# Reading the interface of a minibinder for 5-formyltetrahydrofolate cyclo-ligase

The starting design is a 68-residue minibinder that meets its target, 5-formyltetrahydrofolate cyclo-ligase from Flavobacteriales, with its first helix and two strands.

Target sequence: MDKFTARKKYQTLRSKLSKNKILDLSIKIANNCLDLNIWSNENYHIYLSIDKKNEVDTKPIINILDGRQKNIIISKSDFKTYSLKNYLLNEDVILKENKYGIPEPINGIQINSDIIDVVFVPLLAYDSKGNRVGYGKGFYDRFLENLGSKTIKIGLSFFPPELLITNIDEKDIKLDYCVSPEKIFNFL

Starting design: MTREQRIKAYRKAKREAEKQMKKGEESFQLMFYFGGRLHPFIATKENKDEYLELLLNDPEKLVELIKQ

Predicted structure:
């Protein structure tokens, strides 16, 4: 299946999920993340989910990260450069939706990507080799390129992987894991 | 859970409940991390304060109350 077909397929499948179902599945995903061998790490980057795009709700995972007293790093999109600016998430941070409906910090402490141990990566689709398909803007491709080689890259999905997604850029950084409501997929 | 962890969980759940009530929802899903796992539960305008009080002061009792 090529990436354009995969993008359309999984946008359609996500559009069929109710808000209650999204939250139920997202809680299952979050509890499955507890079985990953990542929790000795300190610094976790996580995206803030976009309700209008029926994304995996990341609030459950943020709850776990807070409860385990981890450093939580979030991002603000820079649409001039298609890059992410990283901020520490704490109680003082104010979140506001931008013109695309994306929640982002309007204040806070900026964080260098060098210290990020674990990244939760948004996606529409992925395959059995850890290739991923996003929204096509390259934000996470650029972001992942700047991370250390030891940084753990975790996709979140409501759905199982495709066997193979074709027409993927060979230079794109692969996932190490993807977590679904049913199981953890390991690409290492 | 430390007292600081319970306060954080309480504030987070309270803010979510207030957000859902502003949208007109009469029942809504809340959650908290306790005992090595995430616990979802359904609350209403009528019972949310009882559940939030338990989350702050006796999360073990809250887990027992919401168990299925």
């Amino acid at each position: 299946m090529d990436k354009f077909t995969a993008r359309k397929k999984y946008q359609t499948l996500r559009s069929k999920l109710s808000k209650n179902k999204i939250l139920d599945l997202s809680i299952k995903i979050a509890n499955n993340c507890l079985d990953l061998n990542i929790w000795s790490n300190e610094n976790y980057h996580i995206y803030l989910s976009i309700d209008k795009k029926n994304e995996v709700d990341t609030k459950p995972i943020i709850n776990i990260l807070d409860g385990r007293q981890k450093n939580i790093i979030i991002s603000k999109s820079d649409f001039k450069t298609y890059s992410l600016k990283n901020y520490l998430l704490n109680e003082d941070v104010i979140l506001k939706e931008n013109k695309y409906g994306i929640p982002e910090p309007i204040n806070g402490i900026q964080i260098n990507s060098d210290i990020i141990d674990v990244v939760f990566v948004p996606l529409l689709a992925y395959d059995s080799k850890g290739n991923r398909v996003g929204y096509g803007k390259g934000f996470y491709d650029r972001f992942l390129e700047n991370l250390g080689s030891k940084t753990i890259k975790i996709g979140l999905s409501f759905f199982p992987p495709e066997l193979l997604i074709t027409n993927i850029d060979e230079k794109d950084i692969k996932l190490d894991y993807c977590v679904s409501p049913e199981k953890i997929f390991n690409f290492l | 859970m430390t007292r600081e962890q319970r306060i954080k969980a309480y504030r987070k759940a309270k803010r979510e409940a207030e957000k859902q009530m502003k949208k007109g929802e009469e029942s809504f899903q809340l959650m908290f991390y306790f005992g090595g796992r995430l616990h979802p539960f359904i609350a209403t305008k009528e019972n949310k304060d009882e559940y939030l009080e338990l989350l702050l002061n006796d999360p073990e009792k809250l887990v027992e109350l919401i168990k299925q």

The binder's strands lie against a largely helical surface, where Gln29, Met31, Tyr33, Leu38 and Pro40 cover a patch that includes the target's Leu23, Ile27, Leu34, Pro60 and Ile64. From the binder's first helix, Gln5 reaches the target's Gly67 and Gln69, while Arg11 and Lys12 form salt bridges with its Glu91 and Asp66, respectively.

All structures and outcomes here come from computational prediction, and none has been measured. Each mutant is made from the running best and compared with it.

## The two strands

M31N, in the first strand, is disfavored by the calculation. The binder's Met31 rests against the target's Ile27, Pro60 and Asn63, whereas asparagine offers only a hydrogen bond to Asn63. The binder's Lys12 also gains a bond to Asn63, but these polar contacts apparently cannot replace a long, flexible side chain covering nonpolar surface.

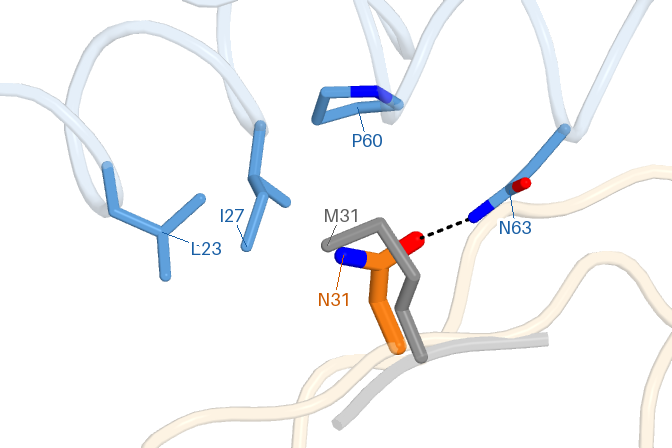
M31N beside the target's Leu23, Ile27, Pro60 and Asn63, with the old side chain in gray, the new one in orange and target residues in blue. Each close-up shows one of several predicted models, with close polar atoms joined by dashes; the discussion ignores those that don't recur across predictions.

R37Q, in the second strand, is strongly disfavored. Arginine and glutamine alike only graze the target's Asn31 and Leu34. Elsewhere, the binder's Lys12 settles against the target's Asp66, and its Lys23 comes near the like-charged Lys19 of the target. The substitution removes a positive charge, but the local contacts do not explain so large an effect.

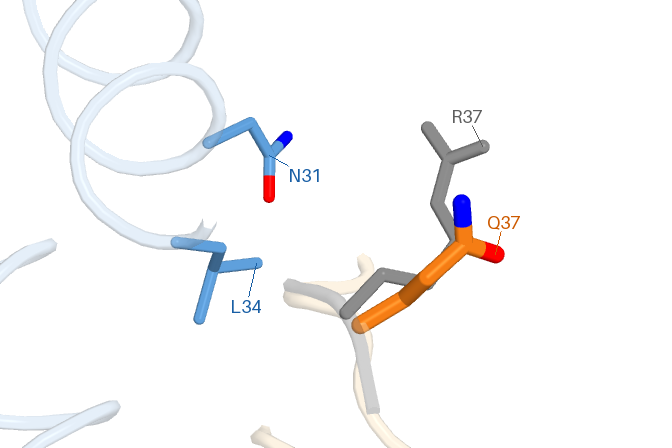
R37Q near the target's Asn31 and Leu34.

## The first helix and the neighboring strands

With Q5L, near the start of the first helix, the calculation favors the mutant. Gln5 lies against the target's Gln69 and hydrogen-bonds to both that residue and the backbone of Gly67. Leucine gives up both bonds and keeps the contact with Gln69. Hydrogen bonds at an interface edge compete with water, so a nonpolar, helix-friendly side chain may serve better here. This mutant becomes the running best.

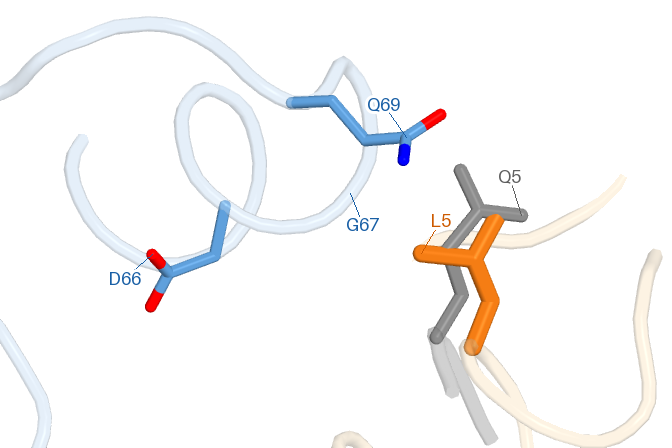
Q5L with the target's Asp66, Gly67 and Gln69.

L5K+Y33A+P40V alters the helix and both strands, and is heavily disfavored. The model cannot place this binder reliably, so there are no new contacts to read. In the running best, Leu5 touches the target's Gln69, Pro40 touches Ile27, and Tyr33 spans Leu34, Ile64, Gly67 and Arg68. Losing that broad ring is a plausible cause, though the three substitutions cannot be separated.

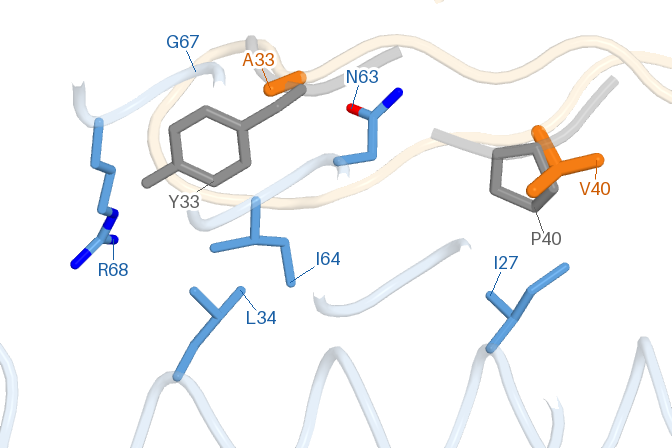
Y33A+P40V among the target's Ile27, Leu34, Asn63, Ile64, Gly67 and Arg68.

K12R+Q29H+L38V, also spread over the helix and both strands, is favored. Arg12 preserves the salt bridge to the target's Asp66. His29 stays against Leu23 but drops the contact with Ile27 and the hydrogen bond to Asp24 that Gln29 makes in the running best. The smaller Val38 lets go of Ile27 and Asn63, while keeping Pro60, Ile64 and a backbone hydrogen bond to the target's Asn31.

Meanwhile, the binder's Glu16 and Met31 gain contact with the target's Lys59, and Tyr33 with Asn63. The surfaces may be settling together more closely, but no single substitution can take the credit. All three join Leu5 in the running best.

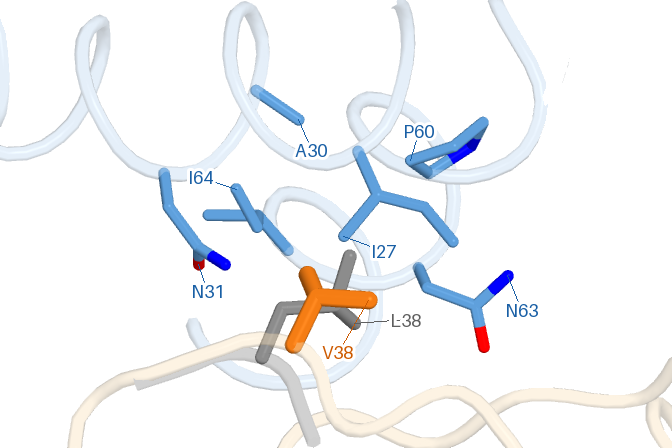
L38V amid the target's Ile27, Ala30, Asn31, Pro60, Asn63 and Ile64.

The calculation disfavors R12P, in the middle of the first helix. The salt bridge to the target's Asp66 disappears, and proline only brushes Asn63. Other contacts shift too: the binder's Glu16 leaves Lys59, Met31 leaves Asn63, and His29 trades Leu23 for a hydrogen bond to Asn20. Proline lacks the backbone NH that a helix needs, so the cost could reflect distortion as well as lost charge.

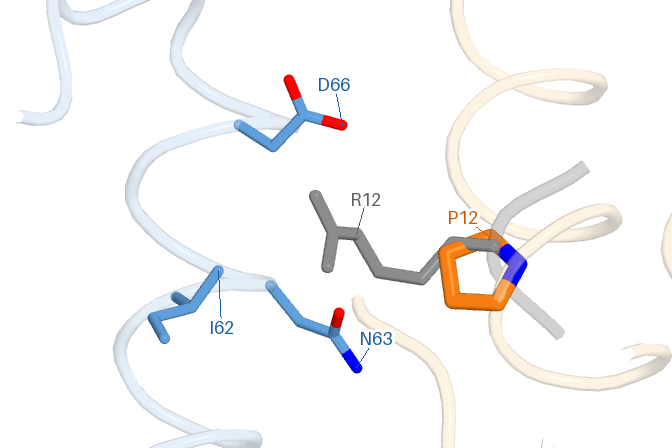
R12P facing the target's Ile62, Asn63 and Asp66.

## Around the target's Gly67

Y33P, in the first strand, is disfavored by a wide margin. Tyrosine covers the target's Leu34, Asn63, Ile64, Gly67 and Arg68 and hydrogen-bonds to Arg68, while proline holds no lasting contact. The binder's Leu5 also loses Gly67 and Gln69, and Arg11 loses its bridge to Glu91, despite new hydrogen bonds from Arg12 and His29. Removing the ring and disturbing the strand may together unseat this side of the interface.

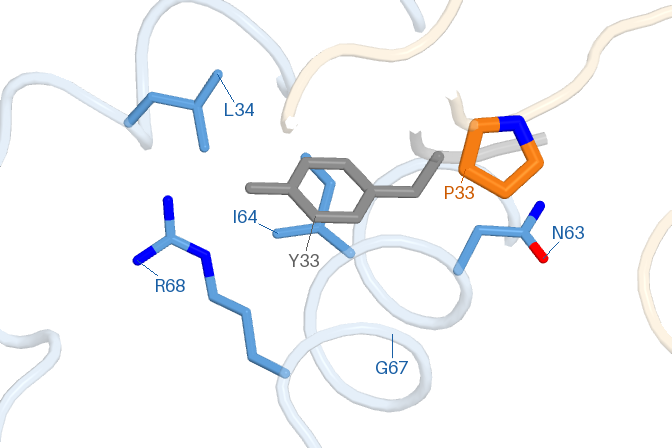
Y33P against the target's Leu34, Asn63, Ile64, Gly67 and Arg68.

Back in the helix, L5I leaves the calculation essentially unmoved. Isoleucine lies against the target's Gly67 and Gln69, just as leucine does in the running best. The site seems indifferent to where a nonpolar side chain of this size branches, and Leu5 stays.

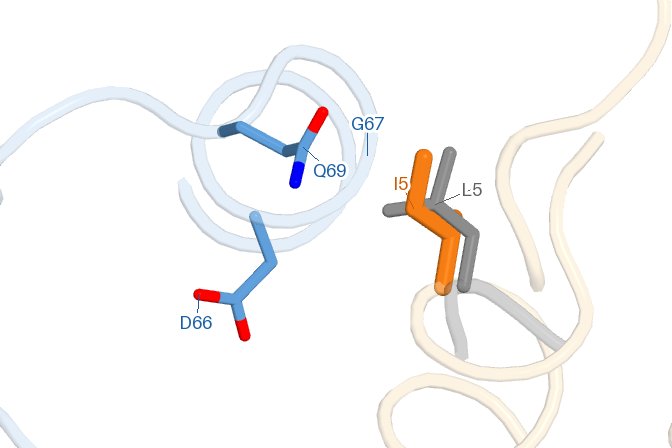
L5I next to the target's Asp66, Gly67 and Gln69.

Y33T+V38M+P40V changes three strand positions and is sharply disfavored. No dependable binding arrangement emerges. Threonine is too short to match the reach of Tyr33, methionine puts a longer chain where Val38 meets the target's Pro60 and Ile64, and valine replaces the proline resting on Ile27. Any of these could contribute.

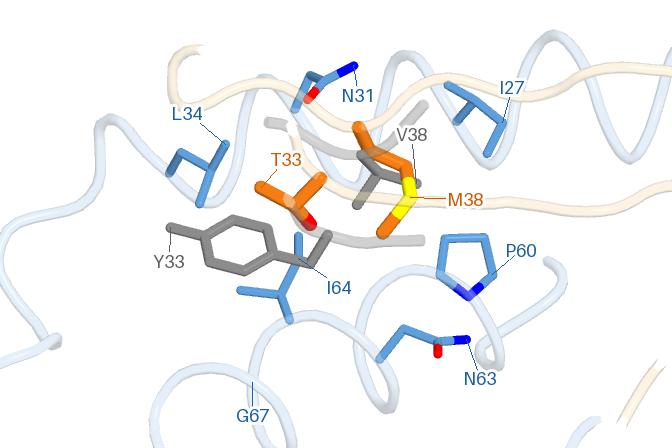
V38M+Y33T with the target's Ile27, Asn31, Leu34, Pro60, Asn63, Ile64 and Gly67.

L5W puts a large ring on the first helix, and the calculation disfavors it. Tryptophan still touches the target's Gln69 but loses Gly67. Its rigid bulk probably fits less closely than leucine, so added hydrophobic area alone does not seem to help.

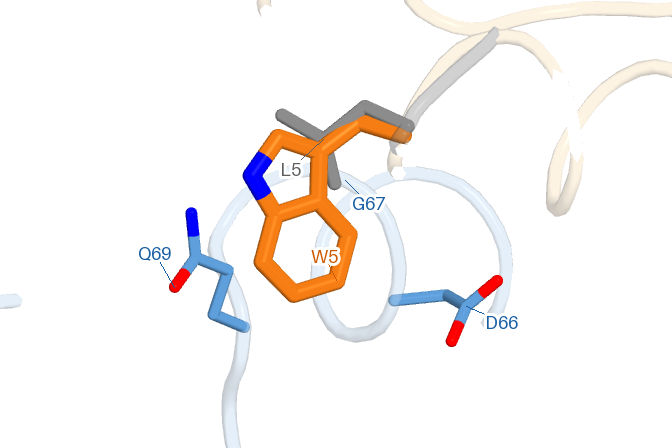
L5W alongside the target's Asp66, Gly67 and Gln69.

Removing the same side chain with L5G is disfavored too. Glycine loses the target's Gly67 and Gln69 and scarcely reaches Asp66. The binder's Lys8 gains contact with Asp66, while His29 slips off Leu23. Lost packing and glycine's poor helix propensity are both likely costs, and the variants at this position point toward a medium-sized aliphatic residue.

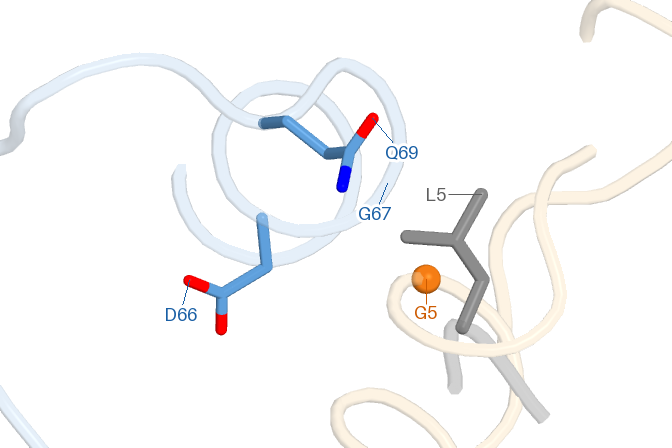
L5G near the target's Asp66, Gly67 and Gln69.

## Across the target's helix from Lys59 to Arg68

R12M+R37K+P40A, in the first helix and second strand, comes out disfavored. Met12 lies against the target's Asn63 and Asp66 but cannot form the salt bridge. Lys37 remains as marginal to Asn31 and Leu34 as arginine is, and Ala40 retains little of proline's contact with Ile27. Both the lost ion pair and the thinner packing could matter, and this mutant cannot tell them apart.

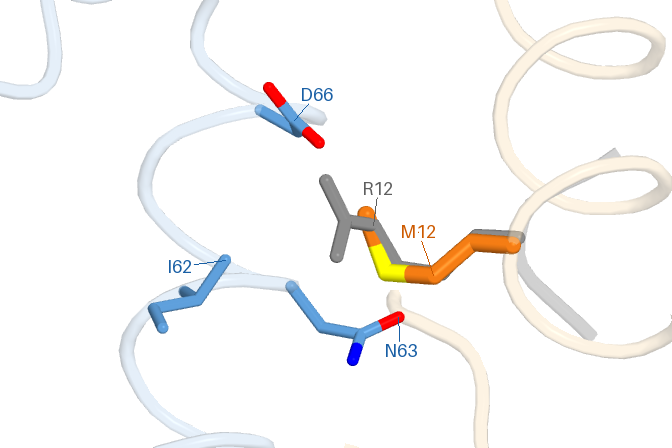
R12M opposite the target's Ile62, Asn63 and Asp66.

The calculation neither favors nor disfavors Y33F, in the first strand. Phenylalanine keeps the target's Leu34, Asn63, Ile64 and Gly67 covered, but loses all contact with Arg68, including the hydrogen bond. This suggests that the ring does the main work and the hydroxyl is dispensable. The running best keeps Tyr33.

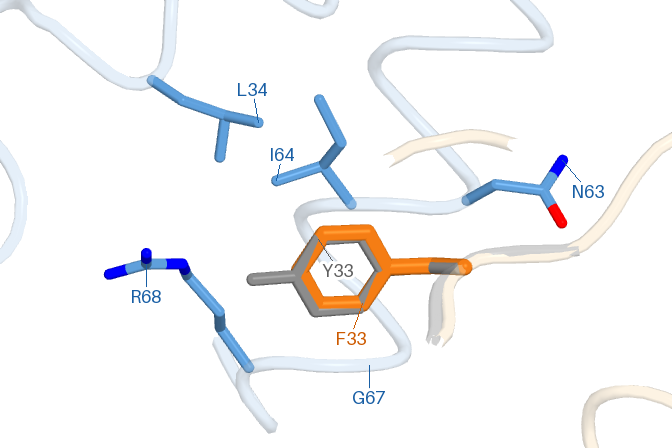
Y33F among the target's Leu34, Asn63, Ile64, Gly67 and Arg68.

E16W, farther along the first helix, is disfavored. Both side chains lie against the target's Lys59, so the contacts alone give no explanation. Glutamate's negative charge may suit the nearby lysine even without a salt bridge, while the large ring finds no additional partner.

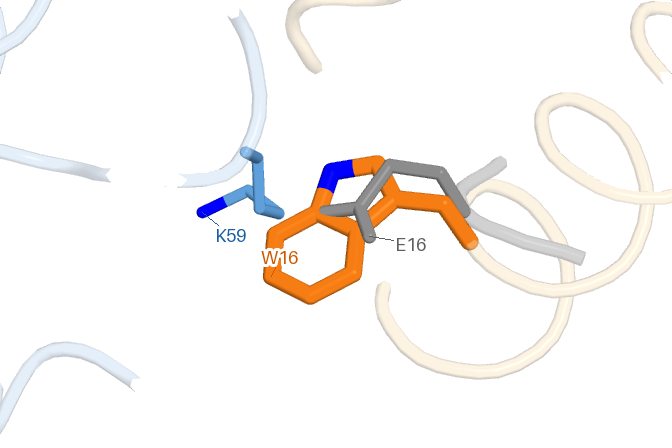
E16W beside the target's Lys59.

For E16D+Y33K+V38F, spanning the helix and both strands, the calculation is strongly unfavorable. The model finds no trustworthy placement for the binder. Aspartate shortens the side chain facing the target's Lys59, lysine brings a positive charge toward Leu34, Ile64 and Arg68, and phenylalanine may crowd Pro60 and Ile64. Their individual shares remain unknown.

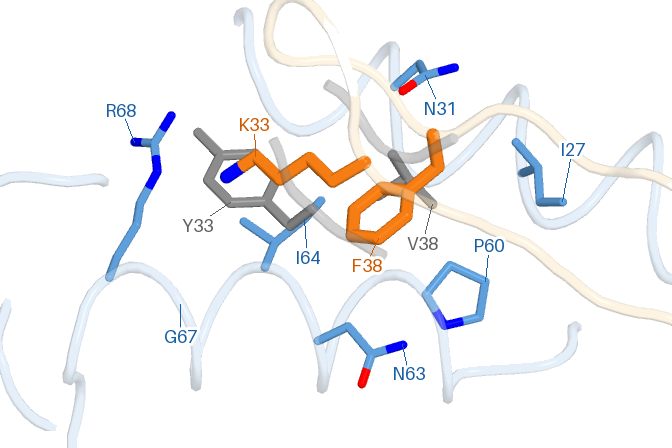
V38F+Y33K with the target's Ile27, Asn31, Pro60, Asn63, Ile64, Gly67 and Arg68.

## The whole interface

The best design overall carries Q5L+K12R+Q29H+L38V. The calculation favors it far above the starting design and predicts its interface with confidence.

Final design: MTRELRIKAYRRAKREAEKQMKKGEESFHLMFYFGGRVHPFIATKENKDEYLELLLNDPEKLVELIKQ

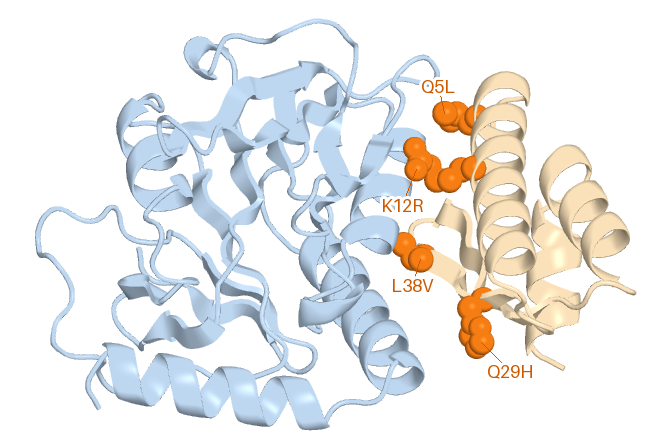
The final complex, with the target in pale blue, the binder in pale orange and side chains that differ from the start as orange spheres.

Against this target, the predictions favor a nonpolar center carried by the binder's strands. Position 33 calls for an aromatic ring, tyrosine or phenylalanine, over the target's Leu34, Ile64 and Gly67. Methionine at 31 is preferred to asparagine near Pro60 and Asn63. Val38 covers Pro60 and Ile64 while its backbone bonds to the target's Asn31, Pro40 rests on Ile27, and His29 meets Leu23, though these three are never varied alone.

On the binder's helix, the predictions favor leucine or isoleucine at 5, against the target's Gly67 and Gln69. The best design also sets complementary charges around the center: Arg12 with the target's Asp66, Glu16 near Lys59, and the unvaried Arg11 with Glu91.

The calculation argues against proline at 12 or 33, tryptophan at 5 or 16, and glycine at 5. Every mutant without an aromatic ring at 33 fares far worse. Arg37 is also best kept, since glutamine there carries a large predicted cost despite how little it touches the target.